The starting design is a nanobody (VHH) that sits against a restriction endonuclease from Chitinophagaceae, with all three of its binding loops (the CDRs) on a surface made largely of target loops.

Target sequence: MIPLYELRIGNWIMNNNSGAYYQIKKGIDIDHHSNSFLPVPITPEVLGKYGFSFHDYFKVWQKNKTIPGTGPDMELDRDFWVLNFSHQRIGVELKSLHQLQNLYFLLKGKELEMTK

Starting nanobody: QVQLVESGGGVVQPGRSLRLSCAASGSISSLIIIGWYRQAPGKQRELVASIDPIYGTTNYADSVKGRFTISRDNSKNTMYLQMNSLKPEDTAVYYCYAKGVGFLPDGGMILVTYWGQGTQVTVSS

This is the structural model for those sequences.
């Protein structure tokens, strides 16, 4: 069960009842339905859908840059720890998509979106 | 694709113990819930126990609380159900199950449920 303090409007989760990939629209959804919310695990496939690509030389996942000419918006190692510019682990291991969303939103000021 | 293989079922006397095992293989990093259902003759399949691999949260049916324990061995990708103080009403086919993220042909994500083949547990006086 996802801890309530990890959830916010805009988080993507799997709904256990419907089997659907669902974005939380209202705070009342958390109050009334969070028992049915399952986390989306971070995997290479999920990261790829959200604009991460694996860099073979540095052995890190890199989020496509928002501003051309800058570095990647975020880097993760193979175990999905967030990295600083020196590729040292910071914070905690990210296990779930909604955790990654929350961190990305805090750092970049915008929602992490699926690439098209 | 995830494959689940159960073992450890059998015939036991009331009050005795059994341990069921479920070995998982395939795309196991996508799993969100793993656990056990059971189905007695003429009844609907019911949840027995589950564990969330990400948060470690366990859930038990009221009828088995205090008697059954679900656990995992990550090094073997194996889940266990320790069943103590077995009663005749525990007689059923026990199914390992898992839920995980699957992908549709268009790249969309959906929750997929996987089932093992089942193992018979019979508690007879």
């Amino acid at each position: 069960m996802i801890p309530l303090y990890e959830l916010r409007i805009g988080n993507w989760i799997m709904n256990n009842n419907s089997g659907a990939y669902y974005q939380i629209k209202k705070g009342i959804d958390i109050d009334h339905h969070s028992n049915s919310f399952l986390p989306v695990p971070i995997t290479p496939e999920v990261l790829g859908k959200y604009g991460f690509s694996f860099h073979d030389y540095f052995k890190v996942w890199q989020k496509n840059k928002t501003i051309p000419g800058t570095g990647p918006d975020m880097e993760l190692d193979r175990d999905f720890w967030v990295l600083n510019f020196s590729h040292q682990r910071i914070g905690v291991e990210l296990k779930s998509l909604h955790q990654l969303q929350n961190l990305y939103f805090l750092l970049k000021g915008k929602e992490l979106e699926m690439t098209k | 694709q995830v494959q689940l293989v159960e073992s450890g079922g059998g015939v036991v006397q009331p009050g005795r113990s059994l341990r069921l095992s479920c070995a998982a293989s395939g795309s196991i990093s996508s799993l969100i819930i793993i656990g056990w259902y059971r189905q007695a003759p003429g009844k609907q399949r019911e949840l027995v126990a589950s564990i969330d691999p990400i948060y470690g949260t366990t859930n038990y049916a009221d009828s088995v609380k205090g008697r059954f324990t679900i656990s995992r061995d990550n090094s073997k990708n194996t889940m266990y159900l320790q069943m103590n103080s077995l009663k005749p009403e525990d007689t059923a086919v026990y199914y390992c199950y898992a839920k995980g993220v699957g992908f549709l042909p268009d790249g969309g994500m959906i929750l997929v449920t996987y089932w093992g083949q089942g193992t018979q547990v019979t508690v007879s006086s």

Residues are numbered sequentially along each chain, not by an antibody scheme. The binder's Ile32 and Ile33 in CDR1 and Ile54 in CDR2 cover a nonpolar patch formed by target Leu38, Pro39 and Pro41. Binder Asp52 and Tyr55 meet the target's N-terminus, while CDR3 reaches from target Met14 and Asn16 across to the helix bearing Glu45 and Lys49.

The structures, and every verdict on whether binding strengthens, weakens or holds, come from computation rather than measurement. Each mutant alters the nanobody and is compared with the parent sequence, meaning the best design up to that point.

What does Ile110Thr do in CDR3, where the isoleucine only grazes target Met14 and Gly19? Predicted binding is about the same, and the parent sequence stays. The threonine makes a hydrogen bond to the backbone of target Gly19, and binder Val101 picks up target Val40. A hydrogen bond at the rim of an interface may earn little because it replaces bonds to water.

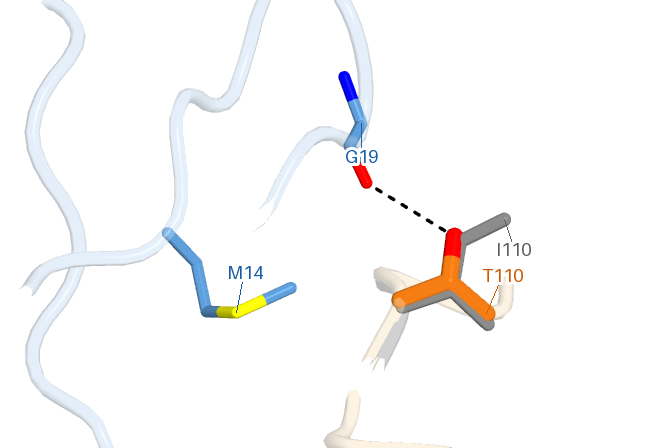
Ile110Thr is shown beside target Met14 and Gly19, with the old side chain in gray, the new one in orange and target residues in blue. Each close-up shows one of several predicted models, with close polar atoms joined by dashes; the discussion ignores those that don't recur across predictions.

How does Ile110Val fare at the same lightly touching position? It leaves predicted affinity essentially unchanged and is not kept. Valine, one carbon smaller, brushes target Met14 and Gly19 just as isoleucine does, which suggests that the extra carbon contributes little.

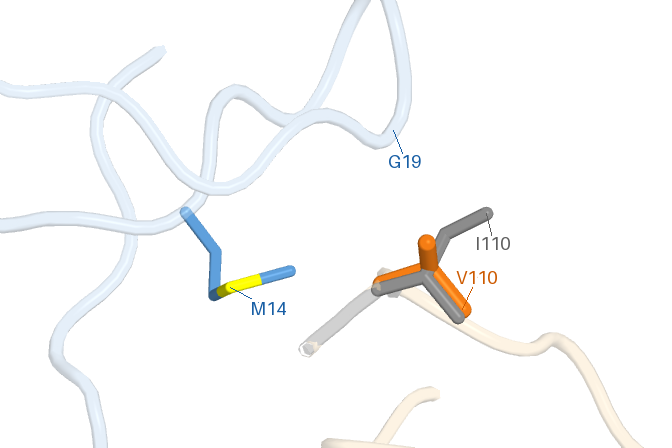
Ile110Val is shown with target Met14 and Gly19.

What happens when Tyr55Leu and Gly107Leu are made together? The tyrosine lies against target Met1, Ile2, Pro3, Glu6 and Pro39 and hydrogen-bonds to Glu6, while the glycine's backbone, in CDR3, bonds to target Lys49. The result is a large predicted loss, and the pair is dropped. The mutant cannot be placed reliably on the target. Leucine lacks tyrosine's ring and hydroxyl and might also crowd the loop at 107, but the two effects cannot be separated.

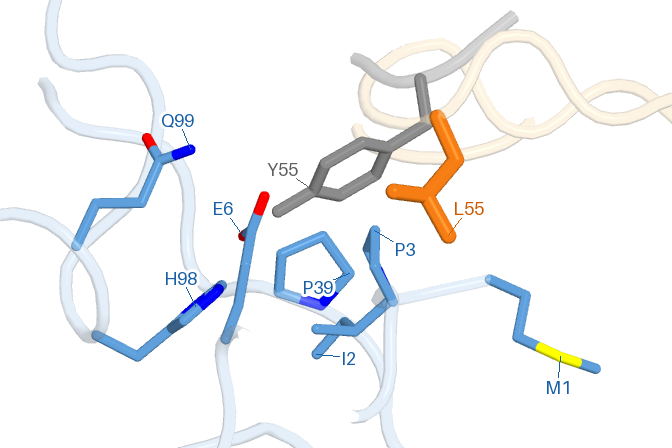
Tyr55Leu is overlaid on the parent's pose, near target Met1, Ile2, Pro3, Glu6 and Pro39.

What is the effect of Leu111Phe? This CDR3 leucine nestles among target Met14, Asn16, Gly19 and Leu38, and its backbone hydrogen-bonds to that of Gly19. The mutant is predicted to bind worse and is set aside. Phenylalanine keeps those neighbors and adds target Asn15, but the backbone bond disappears. Elsewhere, binder Thr57 bonds to the backbone of target Met1, binder Val101 reaches target Pro41, and binder Ile32 leaves target Pro39. The bigger ring probably pushes the two backbones out of alignment.

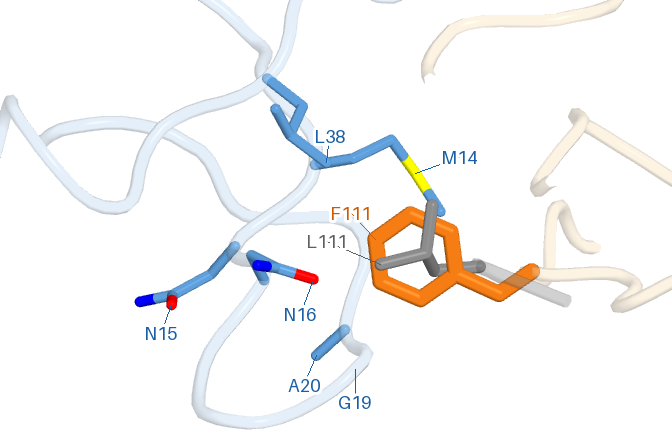
Leu111Phe is shown among target Met14, Asn15, Asn16, Gly19 and Leu38.

What follows from Lys99Tyr, at a CDR3 lysine whose contact is a hydrogen bond to target Asn16? Predicted affinity falls sharply, so the lysine stays. No dependable bound structure emerges. A rigid aromatic ring may be unable to put a hydrogen-bond donor where the flexible lysine puts its charged tip.

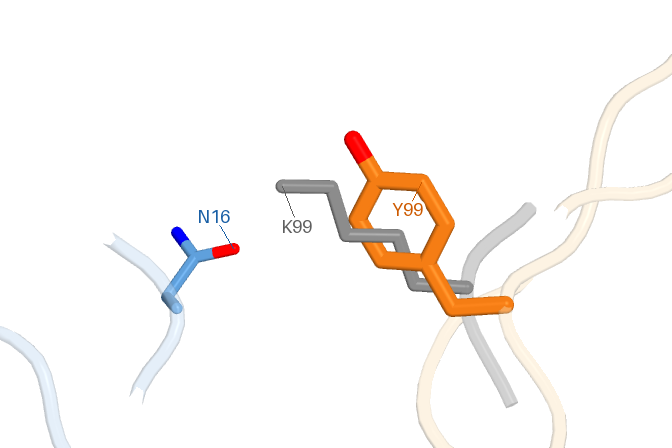
Lys99Tyr is shown next to target Asn16.

How does the nanobody respond to Tyr55Met with Leu111Gln? The tyrosine covers the target's N-terminal residues and bonds to its Glu6, and the leucine rests against target Met14, Asn16, Gly19 and Leu38. This combination is expected to hurt badly and is not carried forward. Its position on the target is uncertain. Methionine gives up the ring and hydroxyl, and glutamine brings a polar amide to partly greasy surroundings, so either or both could be responsible.

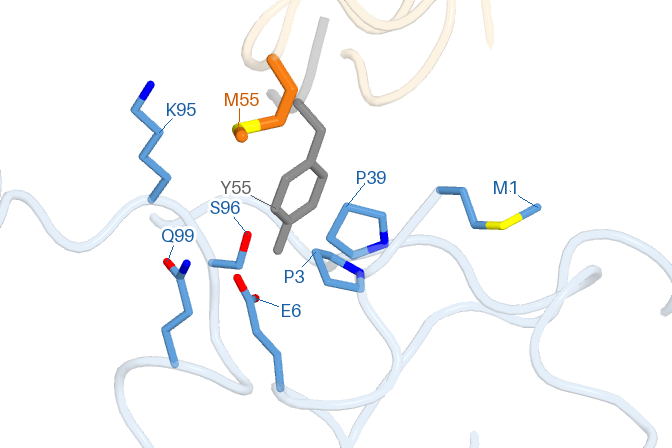
Tyr55Met is overlaid on the parent's pose, with target residues including Met1, Pro3, Glu6 and Pro39.

What does Thr57Phe bring to CDR2, where the threonine scarcely reaches target Met1? No real change in binding is predicted, and the parent sequence is retained. The ring settles on target Met1 and the backbone of binder Ile54 bonds to target Lys95, but binder Met109 loses contact with target Lys49. These shifts may offset one another, or packing at this edge may simply be worth little.

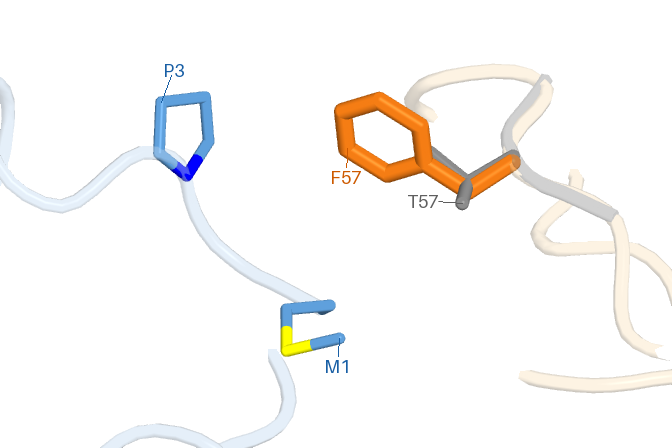
Thr57Phe is shown with target Met1 and Pro3.

What about Pro53Ile, at a CDR2 proline with no lasting contact with the target? It is predicted to boost binding, and this mutant becomes the parent sequence. The isoleucine makes no consistent contact either. Binder Val101 gains target Val40 while binder Tyr55 loses target Pro39, an exchange that does not explain the result. Proline restricts the backbone, so replacing it may let the loop settle more comfortably.

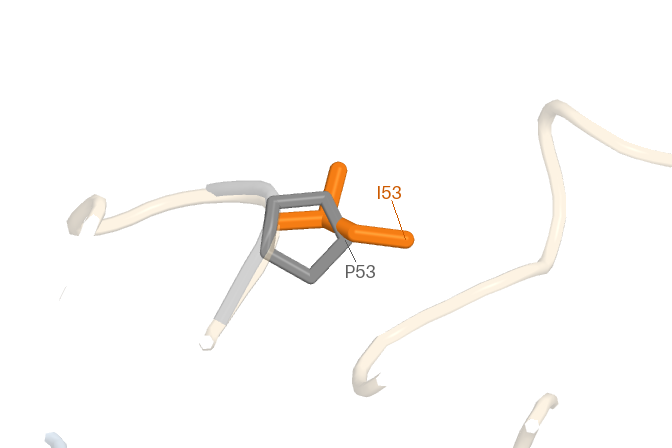
Pro53Ile is shown with no target residue close enough to be drawn.

How does Lys99Leu compare, replacing the lysine that bonds to target Asn16? Binding is predicted to diminish greatly, and the mutation is discarded. The model settles on no trustworthy arrangement. Leucine resembles lysine's hydrocarbon stem but has no charge or side-chain donor, which suggests that the amino group matters.

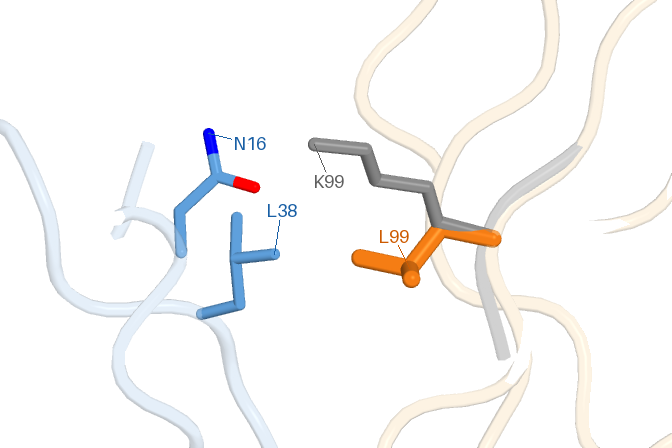
Lys99Leu is overlaid on the parent's pose beside target Asn16 and Leu38.

What does Tyr55Glu do, given that the tyrosine now touches target Met1, Ile2 and Pro3 and both contacts and hydrogen-bonds to Glu6? This mutant is predicted to bind far worse, so tyrosine remains. Its contacts cannot be read with confidence. Glutamate removes a broad packing surface and would put a negative charge near target Glu6, both plausible penalties. Here the sensitivity of position 55 shows without a second mutation to obscure it.

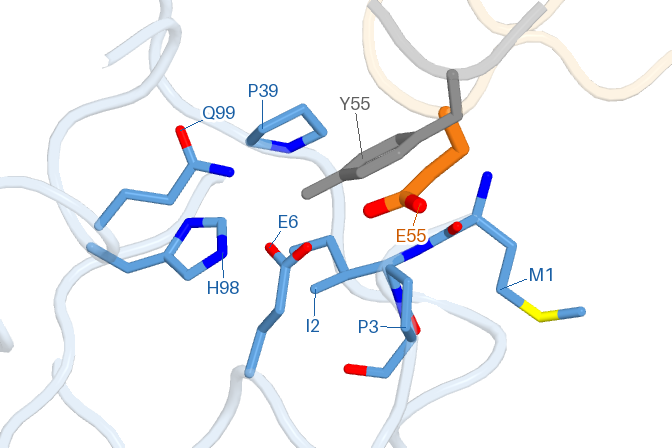
Tyr55Glu is overlaid on the parent's pose, near target Met1, Ile2, Pro3, Glu6 and Pro39.

What happens with Lys99Gln, which offers an amide where lysine hydrogen-bonds to target Asn16? The predicted loss is large, and the parent sequence stands. No reliable placement is found. Since glutamine can donate hydrogen bonds, that ability alone seems insufficient. Taken with tyrosine and leucine, it points to lysine's positive charge, its long flexible reach, or both.

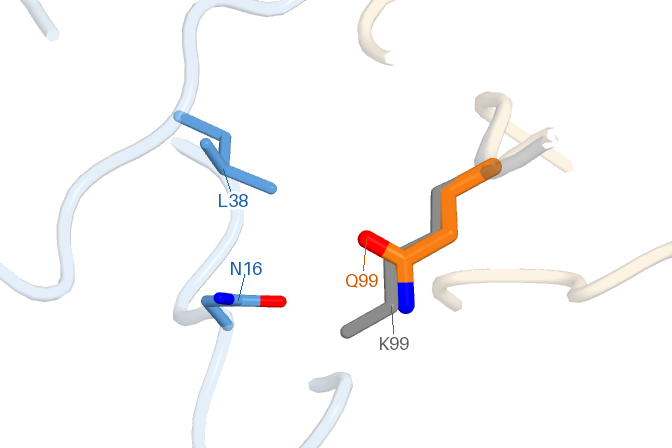
Lys99Gln is overlaid on the parent's pose with target Asn16 and Leu38.

How do Ile32Met and Ile54Phe perform as a pair? The first isoleucine rests on target Leu38, Pro39 and Pro41, and the second on target Pro39, Pro41 and Lys95. Predicted affinity falls, and neither mutation is kept. Methionine adds target Met14, phenylalanine keeps the same partners, and binder Val101 shifts from target Val40 to Pro41. The contacts do not account for the decline, though compact branched side chains may fit these prolines better at one or both positions.

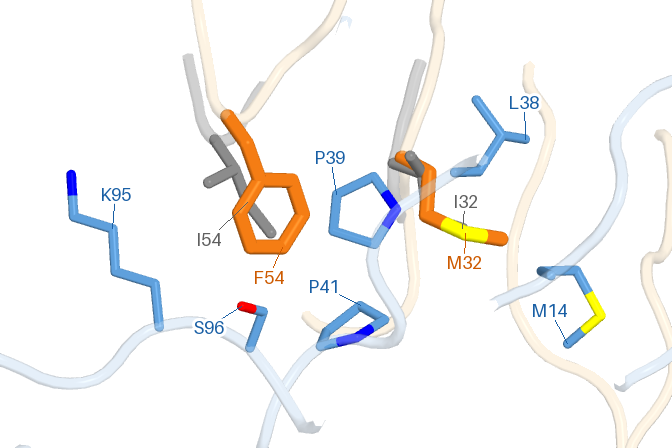
Ile32Met and Ile54Phe are shown with target Met14, Leu38, Pro39, Pro41 and Lys95.

What comes of Gly107Ser, where the glycine's backbone bonds to target Lys49? It is expected to make little difference, so glycine stays. Serine preserves the bond, binder Phe103 gains target Val46, and binder Val101 loses target Val40. Because the interaction runs through the backbone, a small side chain can apparently be added without disturbing it.

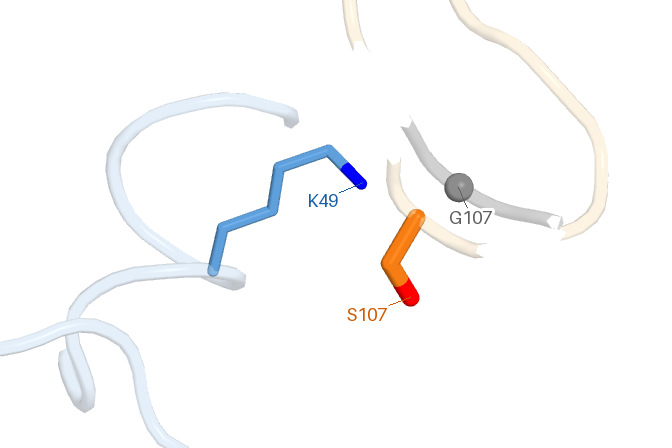
Gly107Ser is shown next to target Lys49.

What is the effect of Asp52Leu together with Ile110Leu? The aspartate hydrogen-bonds to the backbone of target Met1, and the isoleucine skims target Met14 and Gly19. The pair gives a predicted gain, and both mutations join Pro53Ile in the parent sequence. Binder Leu52 lies against target Met1 and Pro39, while Leu110 remains a glancing contact. Binder Tyr55 lets go of target Met1, and binder Val101 of target Val40. Trading a charge for nonpolar packing could suit this patch, but neither mutation is tested alone, so the credit belongs to the pair.

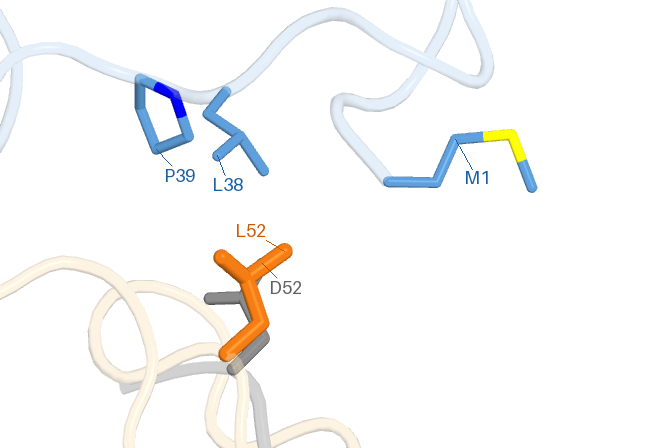
Asp52Leu is shown with target Met1, Leu38 and Pro39.

How does a mutant with Ile54His and Met109Tyr fare? In the current parent sequence the isoleucine contacts target Pro39, Pro41, Lys95 and Ser96, and the CDR3 methionine contacts target Tyr21 and Lys49. Predicted affinity drops steeply, and both mutations are left behind. Histidine hydrogen-bonds to target Ser96 and, through its backbone, to Lys95, but loses Pro39. Tyrosine adds target Val46, while binder Phe103 comes off target Lys49. The new bonds may not repay the lost packing and the burial of polar groups, though the blame cannot be divided.

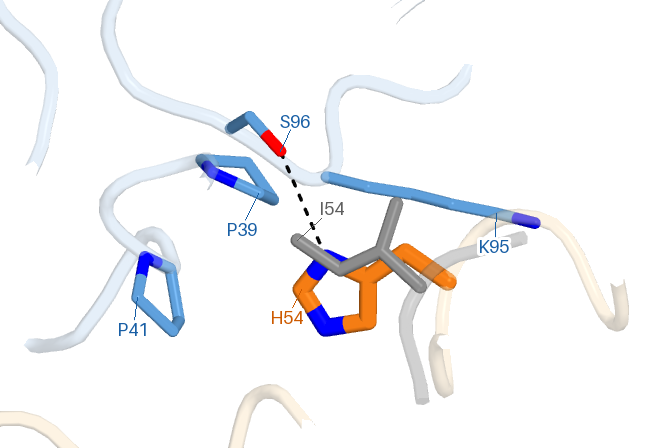
Ile54His is shown among target Pro39, Pro41, Lys95 and Ser96.

What do Leu52Trp and Ile54Leu do together? The leucine at 52 touches target Met1 and Pro39, and the isoleucine spans target Pro39, Pro41, Lys95 and Ser96. They are predicted to diminish binding and are not adopted. Tryptophan extends to target Leu38, and the new leucine gains a backbone hydrogen bond to target Lys95 but loses Ser96. Binder Tyr55 no longer packs against target Glu6. Extra bulk at 52 or altered branching at 54 may nudge that tyrosine out of place.

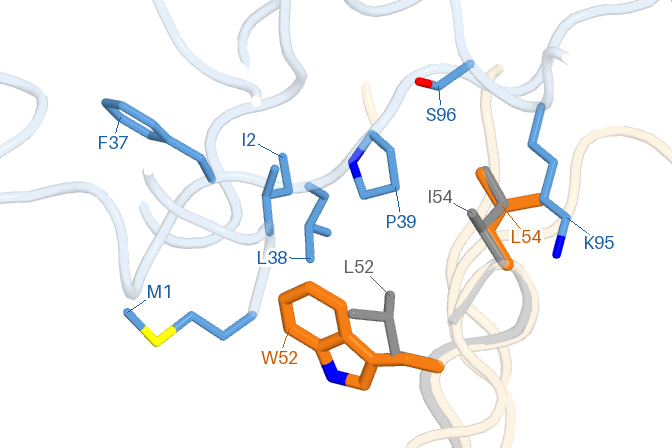
Leu52Trp and Ile54Leu are shown with target Met1, Leu38, Pro39, Lys95 and Ser96.

What about Val101Gly, at a CDR3 valine that leans on target Met14? It is expected to hurt severely, so valine is retained. Glycine makes no stable contact with the target. Removing the side chain probably leaves a gap over target Met14 and may also loosen the loop.

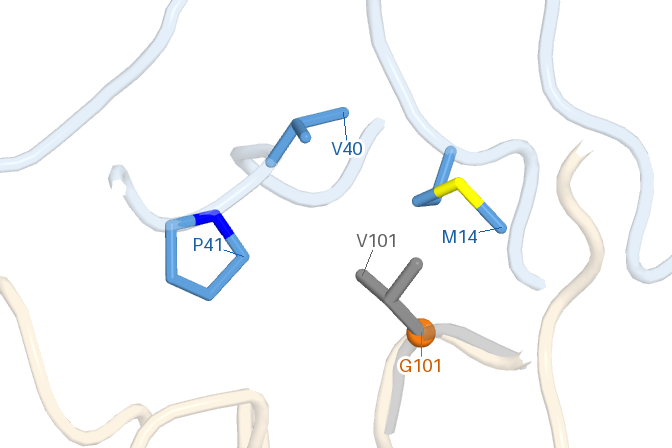
Val101Gly is shown with target Met14, Val40 and Pro41.

The best design overall carries Asp52Leu, Pro53Ile and Ile110Leu. It is predicted to bind far better than the starting nanobody, and its interface is modelled with confidence.

Final nanobody: QVQLVESGGGVVQPGRSLRLSCAASGSISSLIIIGWYRQAPGKQRELVASILIIYGTTNYADSVKGRFTISRDNSKNTMYLQMNSLKPEDTAVYYCYAKGVGFLPDGGMLLVTYWGQGTQVTVSS

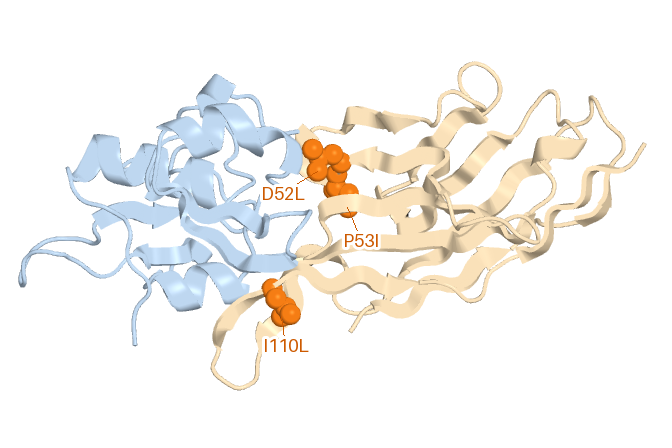
The whole final complex is shown with the target in pale blue, the binder in pale orange and the side chains that differ from the start as orange spheres.

Against this target, the predictions favor medium-sized nonpolar side chains arranged around a few specific hydrogen bonds. Binder Ile32, Ile33, Leu52 and Ile54 cover the target's Leu38, Pro39 and Pro41 patch, and binder Val101 and Leu111 cover target Met14, with Leu111 also bonding backbone to backbone with target Gly19. Binder Phe103, Met109 and the backbone of a small residue at 107 engage the helix around target Lys49. The clearest polar preferences are tyrosine at binder position 55, for the target's N-terminus and Glu6, and lysine at 99, for target Asn16. Every mutant lacking either suffers a large predicted loss.

The predictions also favor isoleucine over proline at binder position 53, and leucines at 52 and 110 as a pair, while modest changes at 107 and 110 and a ring at 57 are tolerated. They argue against removing the side chain at 101 or putting phenylalanine at 111, and every pair that replaces Ile54 fares worse. Bulk or hydrogen bonds added merely to make more contacts are a poor bet here, since several mutants gain contacts with no rise in predicted affinity.